Client: A leucine in a helical stretch of the target sits ringed by aromatic side chains from my antibody Fv. The target is a DUF5007 domain-containing protein from Porphyromonadaceae.

Target sequence: MKQFIIIIGICVVGLYGCHDMKIGYLKTDKAEYSPASMEVRRELNPYREPDRTILKTGADWASAEIGGVLGTNPIMYSLEGVRATDGGDAELFKEQVRVIGGGRVYFPSKDIKAPNGTYVLTIRVSNDSYTAVLKDVFTVVIKEK

Starting Fv: VH: EVQLVESGGGLVQPGGSLRLSCAASEFTLSSYGMSWVRQAPGKGLEWVSVIYKKDHIFYADSVKGRFTISRDSSKNTLYLQMNSLRAEDTAVYYCARHNDEFTPEYWGQGTLVTVSS VL: DIQMTQPPSPLFASVGDRVTITCRASQSINNFLAWYQQKPGKAPKLLIYKASTLQSGVPSRFSGSGSETEFTLTISSLQPDDFATYYCQQYREMPPTFGQGTKVEIK

Here is the predicted structure of the unmutated complex.
Amino acid sequence: MKQFIIIIGICVVGLYGCHDMKIGYLKTDKAEYSPASMEVRRELNPYREPDRTILKTGADWASAEIGGVLGTNPIMYSLEGVRATDGGDAELFKEQVRVIGGGRVYFPSKDIKAPNGTYVLTIRVSNDSYTAVLKDVFTVVIKEK
Amino acid sequence: EVQLVESGGGLVQPGGSLRLSCAASEFTLSSYGMSWVRQAPGKGLEWVSVIYKKDHIFYADSVKGRFTISRDSSKNTLYLQMNSLRAEDTAVYYCARHNDEFTPEYWGQGTLVTVSS
Amino acid sequence: DIQMTQPPSPLFASVGDRVTITCRASQSINNFLAWYQQKPGKAPKLLIYKASTLQSGVPSRFSGSGSETEFTLTISSLQPDDFATYYCQQYREMPPTFGQGTKVEIK
Repeated sequence: MKQFIIIIGICVVGLYGCHDMKIGYLKTDKAEYSPASMEVRRELNPYREPDRTILKTGADWASAEIGGVLGTNPIMYSLEGVRATDGGDAELFKEQVRVIGGGRVYFPSKDIKAPNGTYVLTIRVSNDSYTAVLKDVFTVVIKEK
Repeated sequence: EVQLVESGGGLVQPGGSLRLSCAASEFTLSSYGMSWVRQAPGKGLEWVSVIYKKDHIFYADSVKGRFTISRDSSKNTLYLQMNSLRAEDTAVYYCARHNDEFTPEYWGQGTLVTVSS
Repeated sequence: DIQMTQPPSPLFASVGDRVTITCRASQSINNFLAWYQQKPGKAPKLLIYKASTLQSGVPSRFSGSGSETEFTLTISSLQPDDFATYYCQQYREMPPTFGQGTKVEIK
């Protein structure tokens, strides 16, 4: 019984060990958005970019992809948190913001429920074996005009 | 060829309401910026309202709060709901499709709105 | 709002004349200016946009020039079909605004 229990214990540890083995890498020490902020304006100007493209296509406000993320694919990006200042409401903002693709931050161009204010985003970056949290890496400013 | 046909104009008393329609053919109306421009008898042109994709809408200050631009994709038709009409709203109302430079490129024939007691 | 000013109307001309119509903006509009032609009982017709770009189907005798605050529509050799009212319009900022029009009449 003693050796049978030991053999079963070794097999179980071996299986979990294989599932827990870290493969690849994730480096985020140079991760940044460029530009590191975007404006979200309630009143669009049809004669100013990017508003004109938004009006032409029906698009949302969108950031660039985050740069300086190196690692084993697939790399996933998600919102970790939002800090609101200048009259913002982080919970209403979180209901409307999206982080998808190569870390692009999207925000609706219409029916903006979040109040005017400054919203500082923390982005979660992960792959199969690793996770990094990029604190305060991007800023969205919601304003009237 | 692109065609825009306005309708719904007529005589109305001050404080009354009218709804203008602009039927579009040979293009999908919801794919373009669409505007209303008016012209009082013997006067120049005045921009009234514009609607872009995803119903991004703008109004002239003189009509803001009284007029509502809208469209119905199923009928390929643009509307202008005009409430609380005033004598100074008397004009021929044109609908127009914008080009890529956001200027009125194709115009309808216009419909006359007369606000008089 | 950006005010658009056109010279006093009417402008009298004869067939074959070179006609120039000016338009002045109250502030810089770069080249965000359009010209329209309107005949009595008809809708306006776009002639020129971006100050100098000729709309498709418009005769080459029409041309536009200028930038910033001063703009000119030129008809190189006036034809009978060109007796009409001409409007400039800025689209640099909201609201888009029109000049009051310049009517070209037979001399």

Consultant: That is Leu55, near Arg52, Lys56 and loops bearing Tyr47 and Lys110. Numbering is sequential along each chain; antibody residues are marked heavy or light, and the rest are the target's. All structures and outcomes here are computed, not measured. Each variant is compared with the template, the best design so far.

Client: I'm thinking about heavy Asp55Asn with Glu101Ser. Worth it?

Consultant: Probably not; binding is predicted to fall. No reliable pose emerges. Heavy Asp55 bonds to Lys110 through its backbone, while heavy Glu101 forms a salt bridge with Arg52. Removing negative charge near basic residues may be the cost.

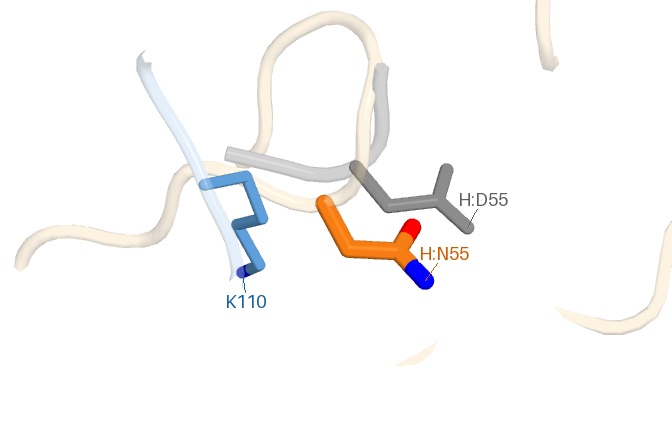
Heavy Asp55Asn beside Lys110, with the old side chain gray, the new orange and target residues blue. Throughout, dashed lines are the polar contacts of just the one model drawn; the text counts only contacts that most of the models share.

Client: Say we engineer heavy Gly33Ala, Lys53Trp and Lys54Gly. Gain, loss or no real change?

Consultant: A predicted gain, making this the template. The tryptophan keeps the lysine's packing on Lys56, though not Thr57. The glycine trades contact with Gly58 for a backbone hydrogen bond to Leu55, and heavy His56 gains contacts with Ile54, Gly58 and the Ser109 backbone. Glycine may let the loop settle closer. Heavy Ala33 makes no lasting contact.

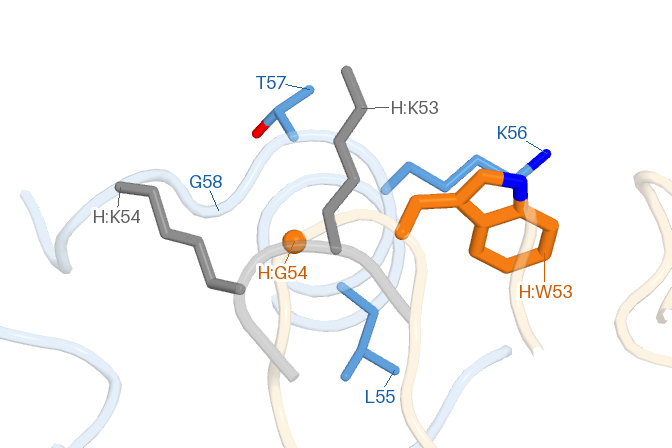
Heavy Lys54Gly and Lys53Trp with Leu55, Lys56, Thr57 and Gly58.

Client: What would you expect heavy Trp53Lys and Gly54Lys to do to binding?

Consultant: I'd expect them to weaken it. Heavy Lys54 reaches Asp60 for a salt bridge, but the Leu55 backbone bond and the added heavy His56 contacts disappear. Since heavy Ala33 remains, the earlier gain seems to need the tryptophan, the glycine or both.

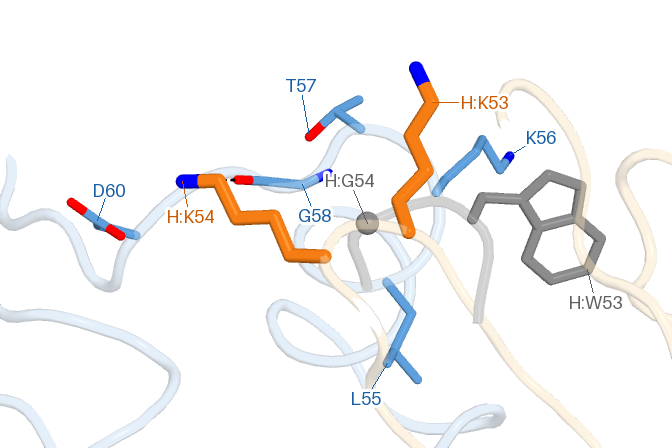
Heavy Gly54Lys and Trp53Lys with target residues 55 to 58 and Asp60.

Client: Are heavy Glu101Asp and Phe102Met with light Phe32Tyr worth trying?

Consultant: Probably not; binding is predicted to fall sharply. The model finds no dependable pose. The replacements disturb the Arg52 salt bridge and aromatic packing around Tyr47 together, so none can be singled out.

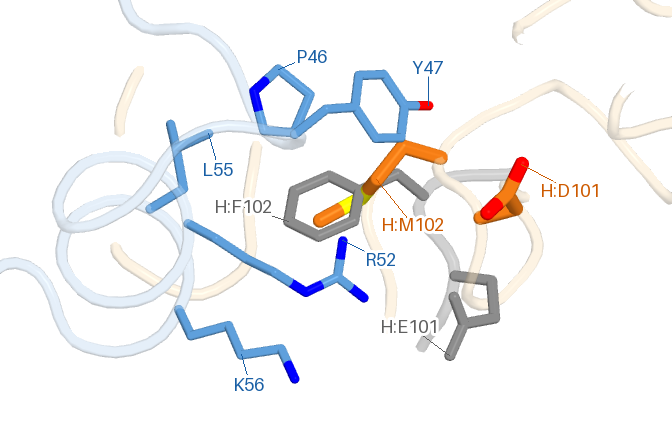
Heavy Phe102Met and Glu101Asp with Pro46, Tyr47, Arg52, Leu55 and Lys56.

Client: Heavy Leu29Ile and Phe58Tyr with light Phe32Tyr: gain or loss?

Consultant: No real change is predicted, so the template stays. Heavy Tyr58 exchanges packing on Leu44 and Leu55 for packing on Glu43 and hydrogen bonds to the Arg42 and Leu44 backbones, perhaps an even trade. Light Tyr32 still meets Tyr47, and heavy Ile29 has no steady contact.

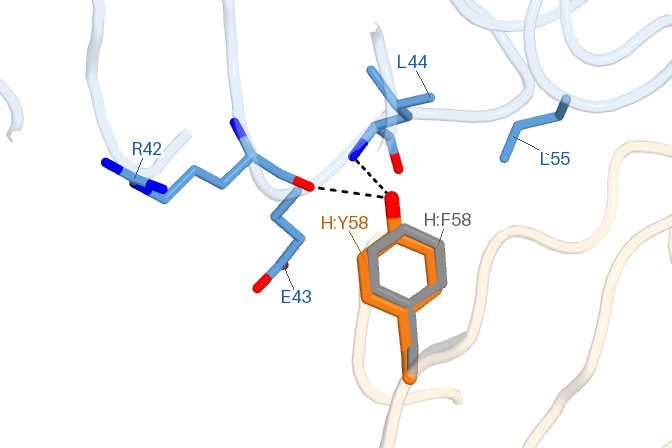
Heavy Phe58Tyr with Arg42, Glu43, Leu44 and Leu55.

Client: What should heavy His56Asp and Asp100Trp do?

Consultant: Weaken binding greatly, by prediction, leaving no credible pose. The histidine nestles among Leu44, Ile54 and Leu55 while hydrogen-bonding to Ser109, a partly oily niche that probably suits aspartate poorly. Tryptophan may also crowd heavy position 100, whose backbone bonds to Arg52 and Lys56.

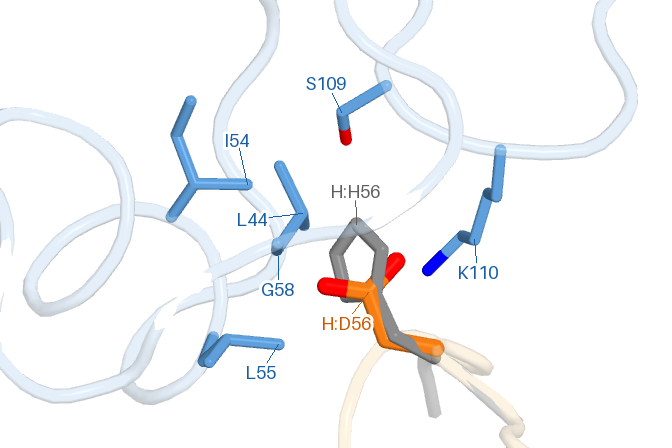
Heavy His56Asp overlaid on the template's pose, with Leu44, Ile54, Leu55, Gly58, Ser109 and Lys110.

Client: Is it worth making heavy Tyr52Phe and Phe58Lys with light Phe32Gln?

Consultant: Probably not; a steep drop is predicted. The pose becomes uncertain. Both heavy rings cover Leu55 in the template, and the light ring meets Tyr47. Turning two of these into flexible polar side chains plausibly sacrifices too much packing.

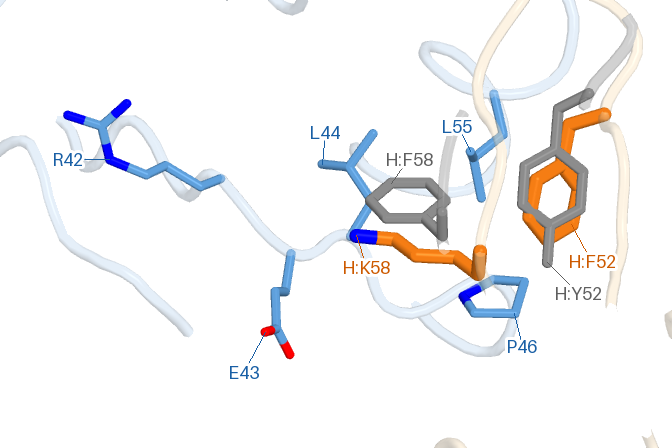
Heavy Phe58Lys and Tyr52Phe with Arg42, Glu43, Leu44, Pro46 and Leu55.

Client: Say we put in heavy His56Met and Asp100Asn. Which way does it go?

Consultant: A large predicted loss, with no settled pose. Methionine is hydrophobic but cannot reproduce histidine's hydrogen bonding to Ser109, and asparagine removes a charge near Arg52 and Lys56. Either could matter.

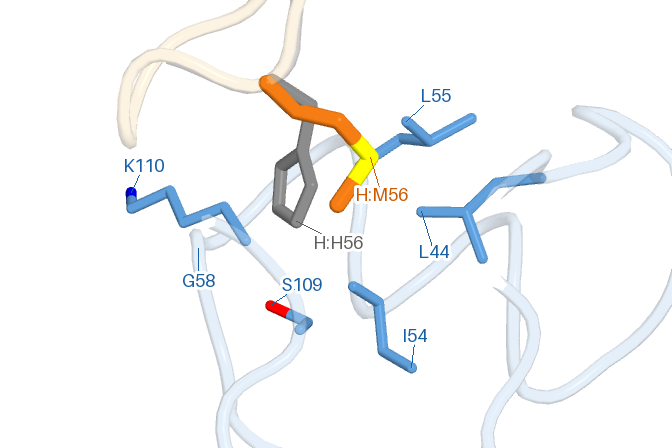
Heavy His56Met overlaid on the template's pose, with Leu44, Ile54, Leu55, Gly58, Ser109 and Lys110.

Client: What do you expect from heavy Glu101Asp alone?

Consultant: Much weaker predicted binding. No trustworthy pose remains, although the charge is unchanged. Glutamate pairs with Arg52 while its backbone bonds to Tyr47; a side chain one carbon shorter may strain that arrangement.

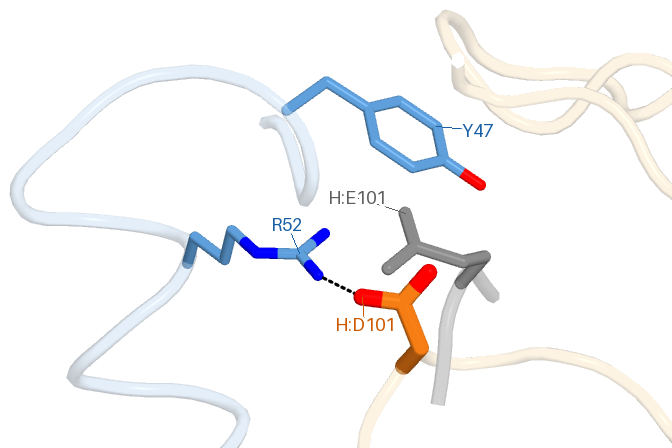
Heavy Glu101Asp with Tyr47 and Arg52.

Client: And heavy Phe102Met alone, worth it?

Consultant: Probably not; binding is predicted to fall a long way. The complex is no longer modelled with confidence. Phenylalanine lies against Pro46, Tyr47, Arg52, Leu55 and Lys56, and a flexible chain apparently cannot substitute for its broad, flat ring.

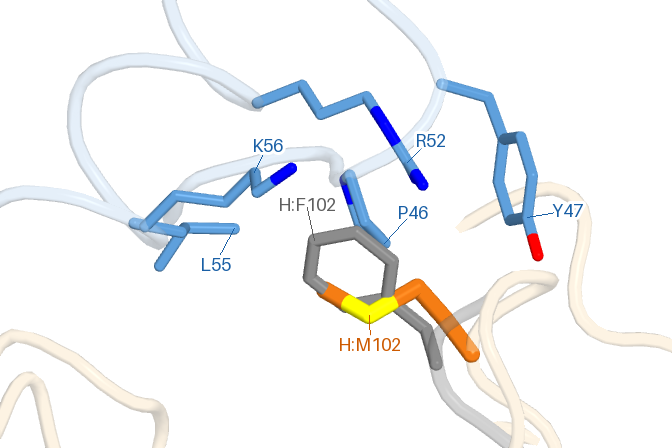
Heavy Phe102Met with Pro46, Tyr47, Arg52, Leu55 and Lys56.

Client: Gain or loss for heavy Gly54Arg and Phe102Ile with light Phe32Ile?

Consultant: A large loss is predicted, without a convincing pose. Branched isoleucines replace two rings that touch Tyr47, and arginine adds bulk where glycine approaches Leu55. Losing the heavy Phe102 ring could be enough, judging by methionine.

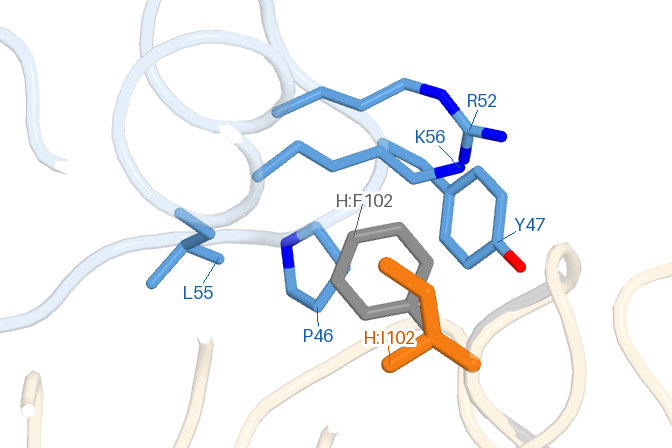
Heavy Phe102Ile overlaid on the template's pose, with Pro46, Tyr47, Arg52, Leu55 and Lys56.

Client: What would heavy Asp55Gly and Phe58Tyr with light Phe32Tyr do?

Consultant: Strengthen binding, the model predicts, so this becomes the template. Heavy Tyr58 again bonds to the Arg42 and Leu44 backbones, and light Tyr32 rests on Tyr47. Heavy position 55 only grazes Lys110 before and after. Both tyrosines appeared in the neutral variant, so glycine's flexibility may help, though that comparison also involves heavy Leu29Ile.

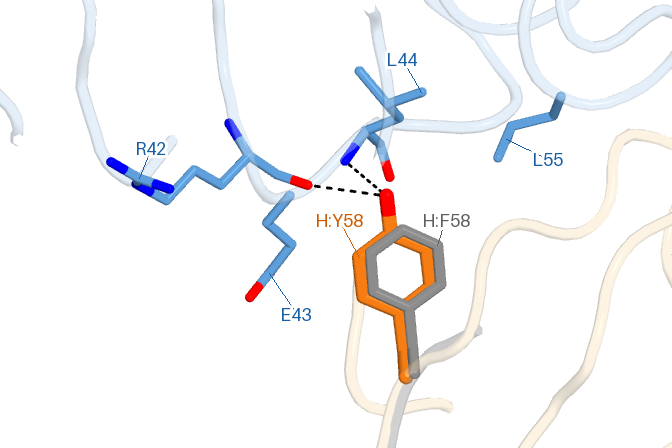
Heavy Phe58Tyr with Arg42, Glu43, Leu44 and Leu55.

Client: I'm considering heavy Gly54Arg and Glu101Asp with light Tyr32Phe. Worth it?

Consultant: Probably not; predicted binding drops steeply. Arginine lies along Lys56, Thr57 and Gly58, and light Phe32 still touches Tyr47. Aspartate retains the Arg52 salt bridge, so it can reach. However, hydrogen bonds to the Leu55 and Ser109 backbones and to Tyr47 vanish, suggesting both heavy loops sit less well.

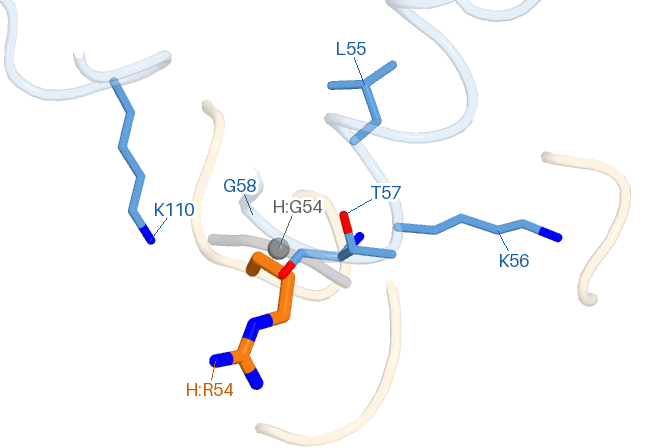
Heavy Gly54Arg with target residues 55 to 58 and Lys110.

Client: Say we make heavy Trp53Lys and Gly54Arg. Gain or loss?

Consultant: A large predicted loss. No firm pose is found. The tryptophan against Lys56 and the glycine against Leu55 both give way to long positive side chains, probably unwelcome near Lys56 and Lys110.

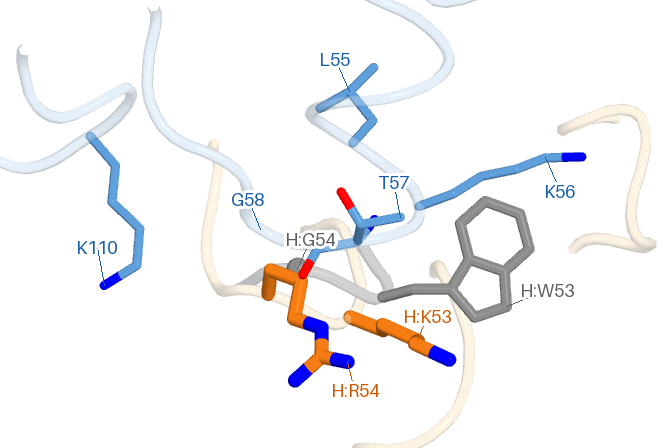
Heavy Gly54Arg and Trp53Lys with target residues 55 to 58 and Lys110.

Client: What do you expect of light Tyr32Val?

Consultant: Stronger predicted binding, and it becomes the template. Valine packs on Tyr47 as tyrosine does, so a ring seems unnecessary here. The contacts don't explain the gain.

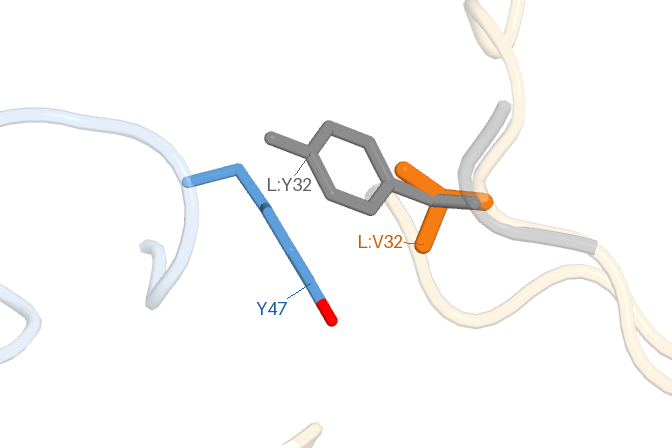
Light Tyr32Val with Tyr47.

Client: Is light Val32Tyr with Glu93Asp worth it?

Consultant: Probably, yes; a gain is predicted, and both carry forward. Light Tyr32 packs on Tyr47. Light Asp93 brushes Asn45, as glutamate does, and now Tyr47 too. The light Met94 backbone gains a bond to Asn45, while heavy Asp100 loses its backbone bond to Arg52, and heavy Glu101 and light Tyr91 lose contact with Tyr47. Only the aspartate distinguishes this from the template before valine, so it appears responsible, perhaps by repositioning its loop.

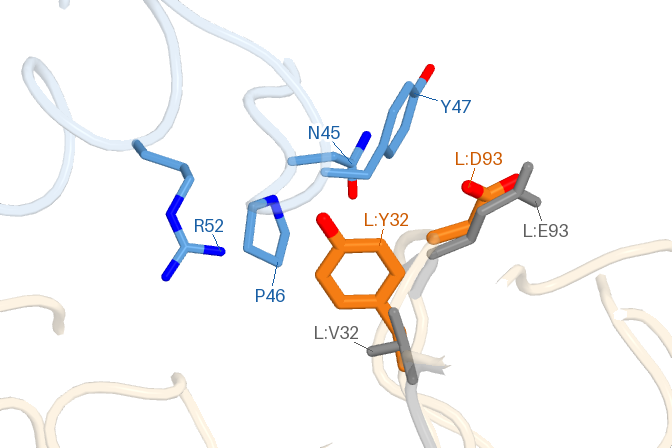
Light Val32Tyr and Glu93Asp with Asn45, Pro46, Tyr47 and Arg52.

Client: Which design is best overall?

Consultant: That last one, with a confident interface and far better predicted binding than the start. It carries heavy Gly33Ala, Lys53Trp, Lys54Gly, Asp55Gly and Phe58Tyr, plus light Phe32Tyr and Glu93Asp.

Final Fv: VH: EVQLVESGGGLVQPGGSLRLSCAASEFTLSSYAMSWVRQAPGKGLEWVSVIYWGGHIYYADSVKGRFTISRDSSKNTLYLQMNSLRAEDTAVYYCARHNDEFTPEYWGQGTLVTVSS VL: DIQMTQPPSPLFASVGDRVTITCRASQSINNYLAWYQQKPGKAPKLLIYKASTLQSGVPSRFSGSGSETEFTLTISSLQPDDFATYYCQQYRDMPPTFGQGTKVEIK

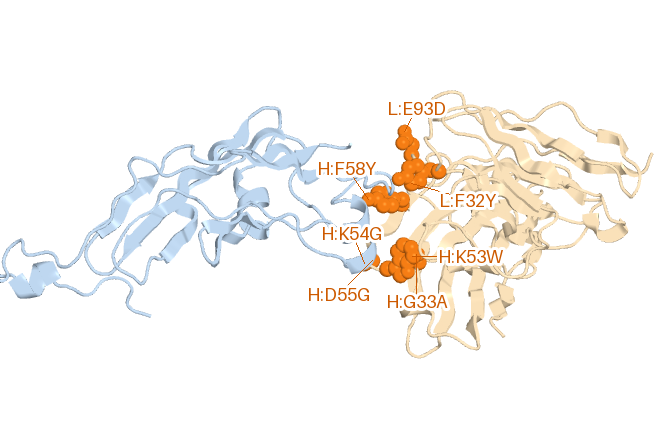
The final complex, target pale blue and binder pale orange, with side chains that differ from the start as orange spheres.

Client: So what does this target want?

Consultant: The predictions favor rings around Leu55: heavy Phe102, heavy Tyr52 and heavy His56, which also hydrogen-bonds to Ser109. They favor a full-length glutamate at heavy 101 for Arg52, and heavy Trp53 against Lys56 followed by two glycines. Heavy Tyr58 suits the exposed backbone near Leu44, without a demonstrated gain of its own. Beside Tyr47, light 32 accepts tyrosine or valine, and light 93 prefers aspartate.

They disfavor shortening heavy Glu101 or losing the heavy Phe102 ring. On evidence from combined replacements only, also avoid long positive side chains at heavy 53 and 54, and replacing heavy His56 and Asp100.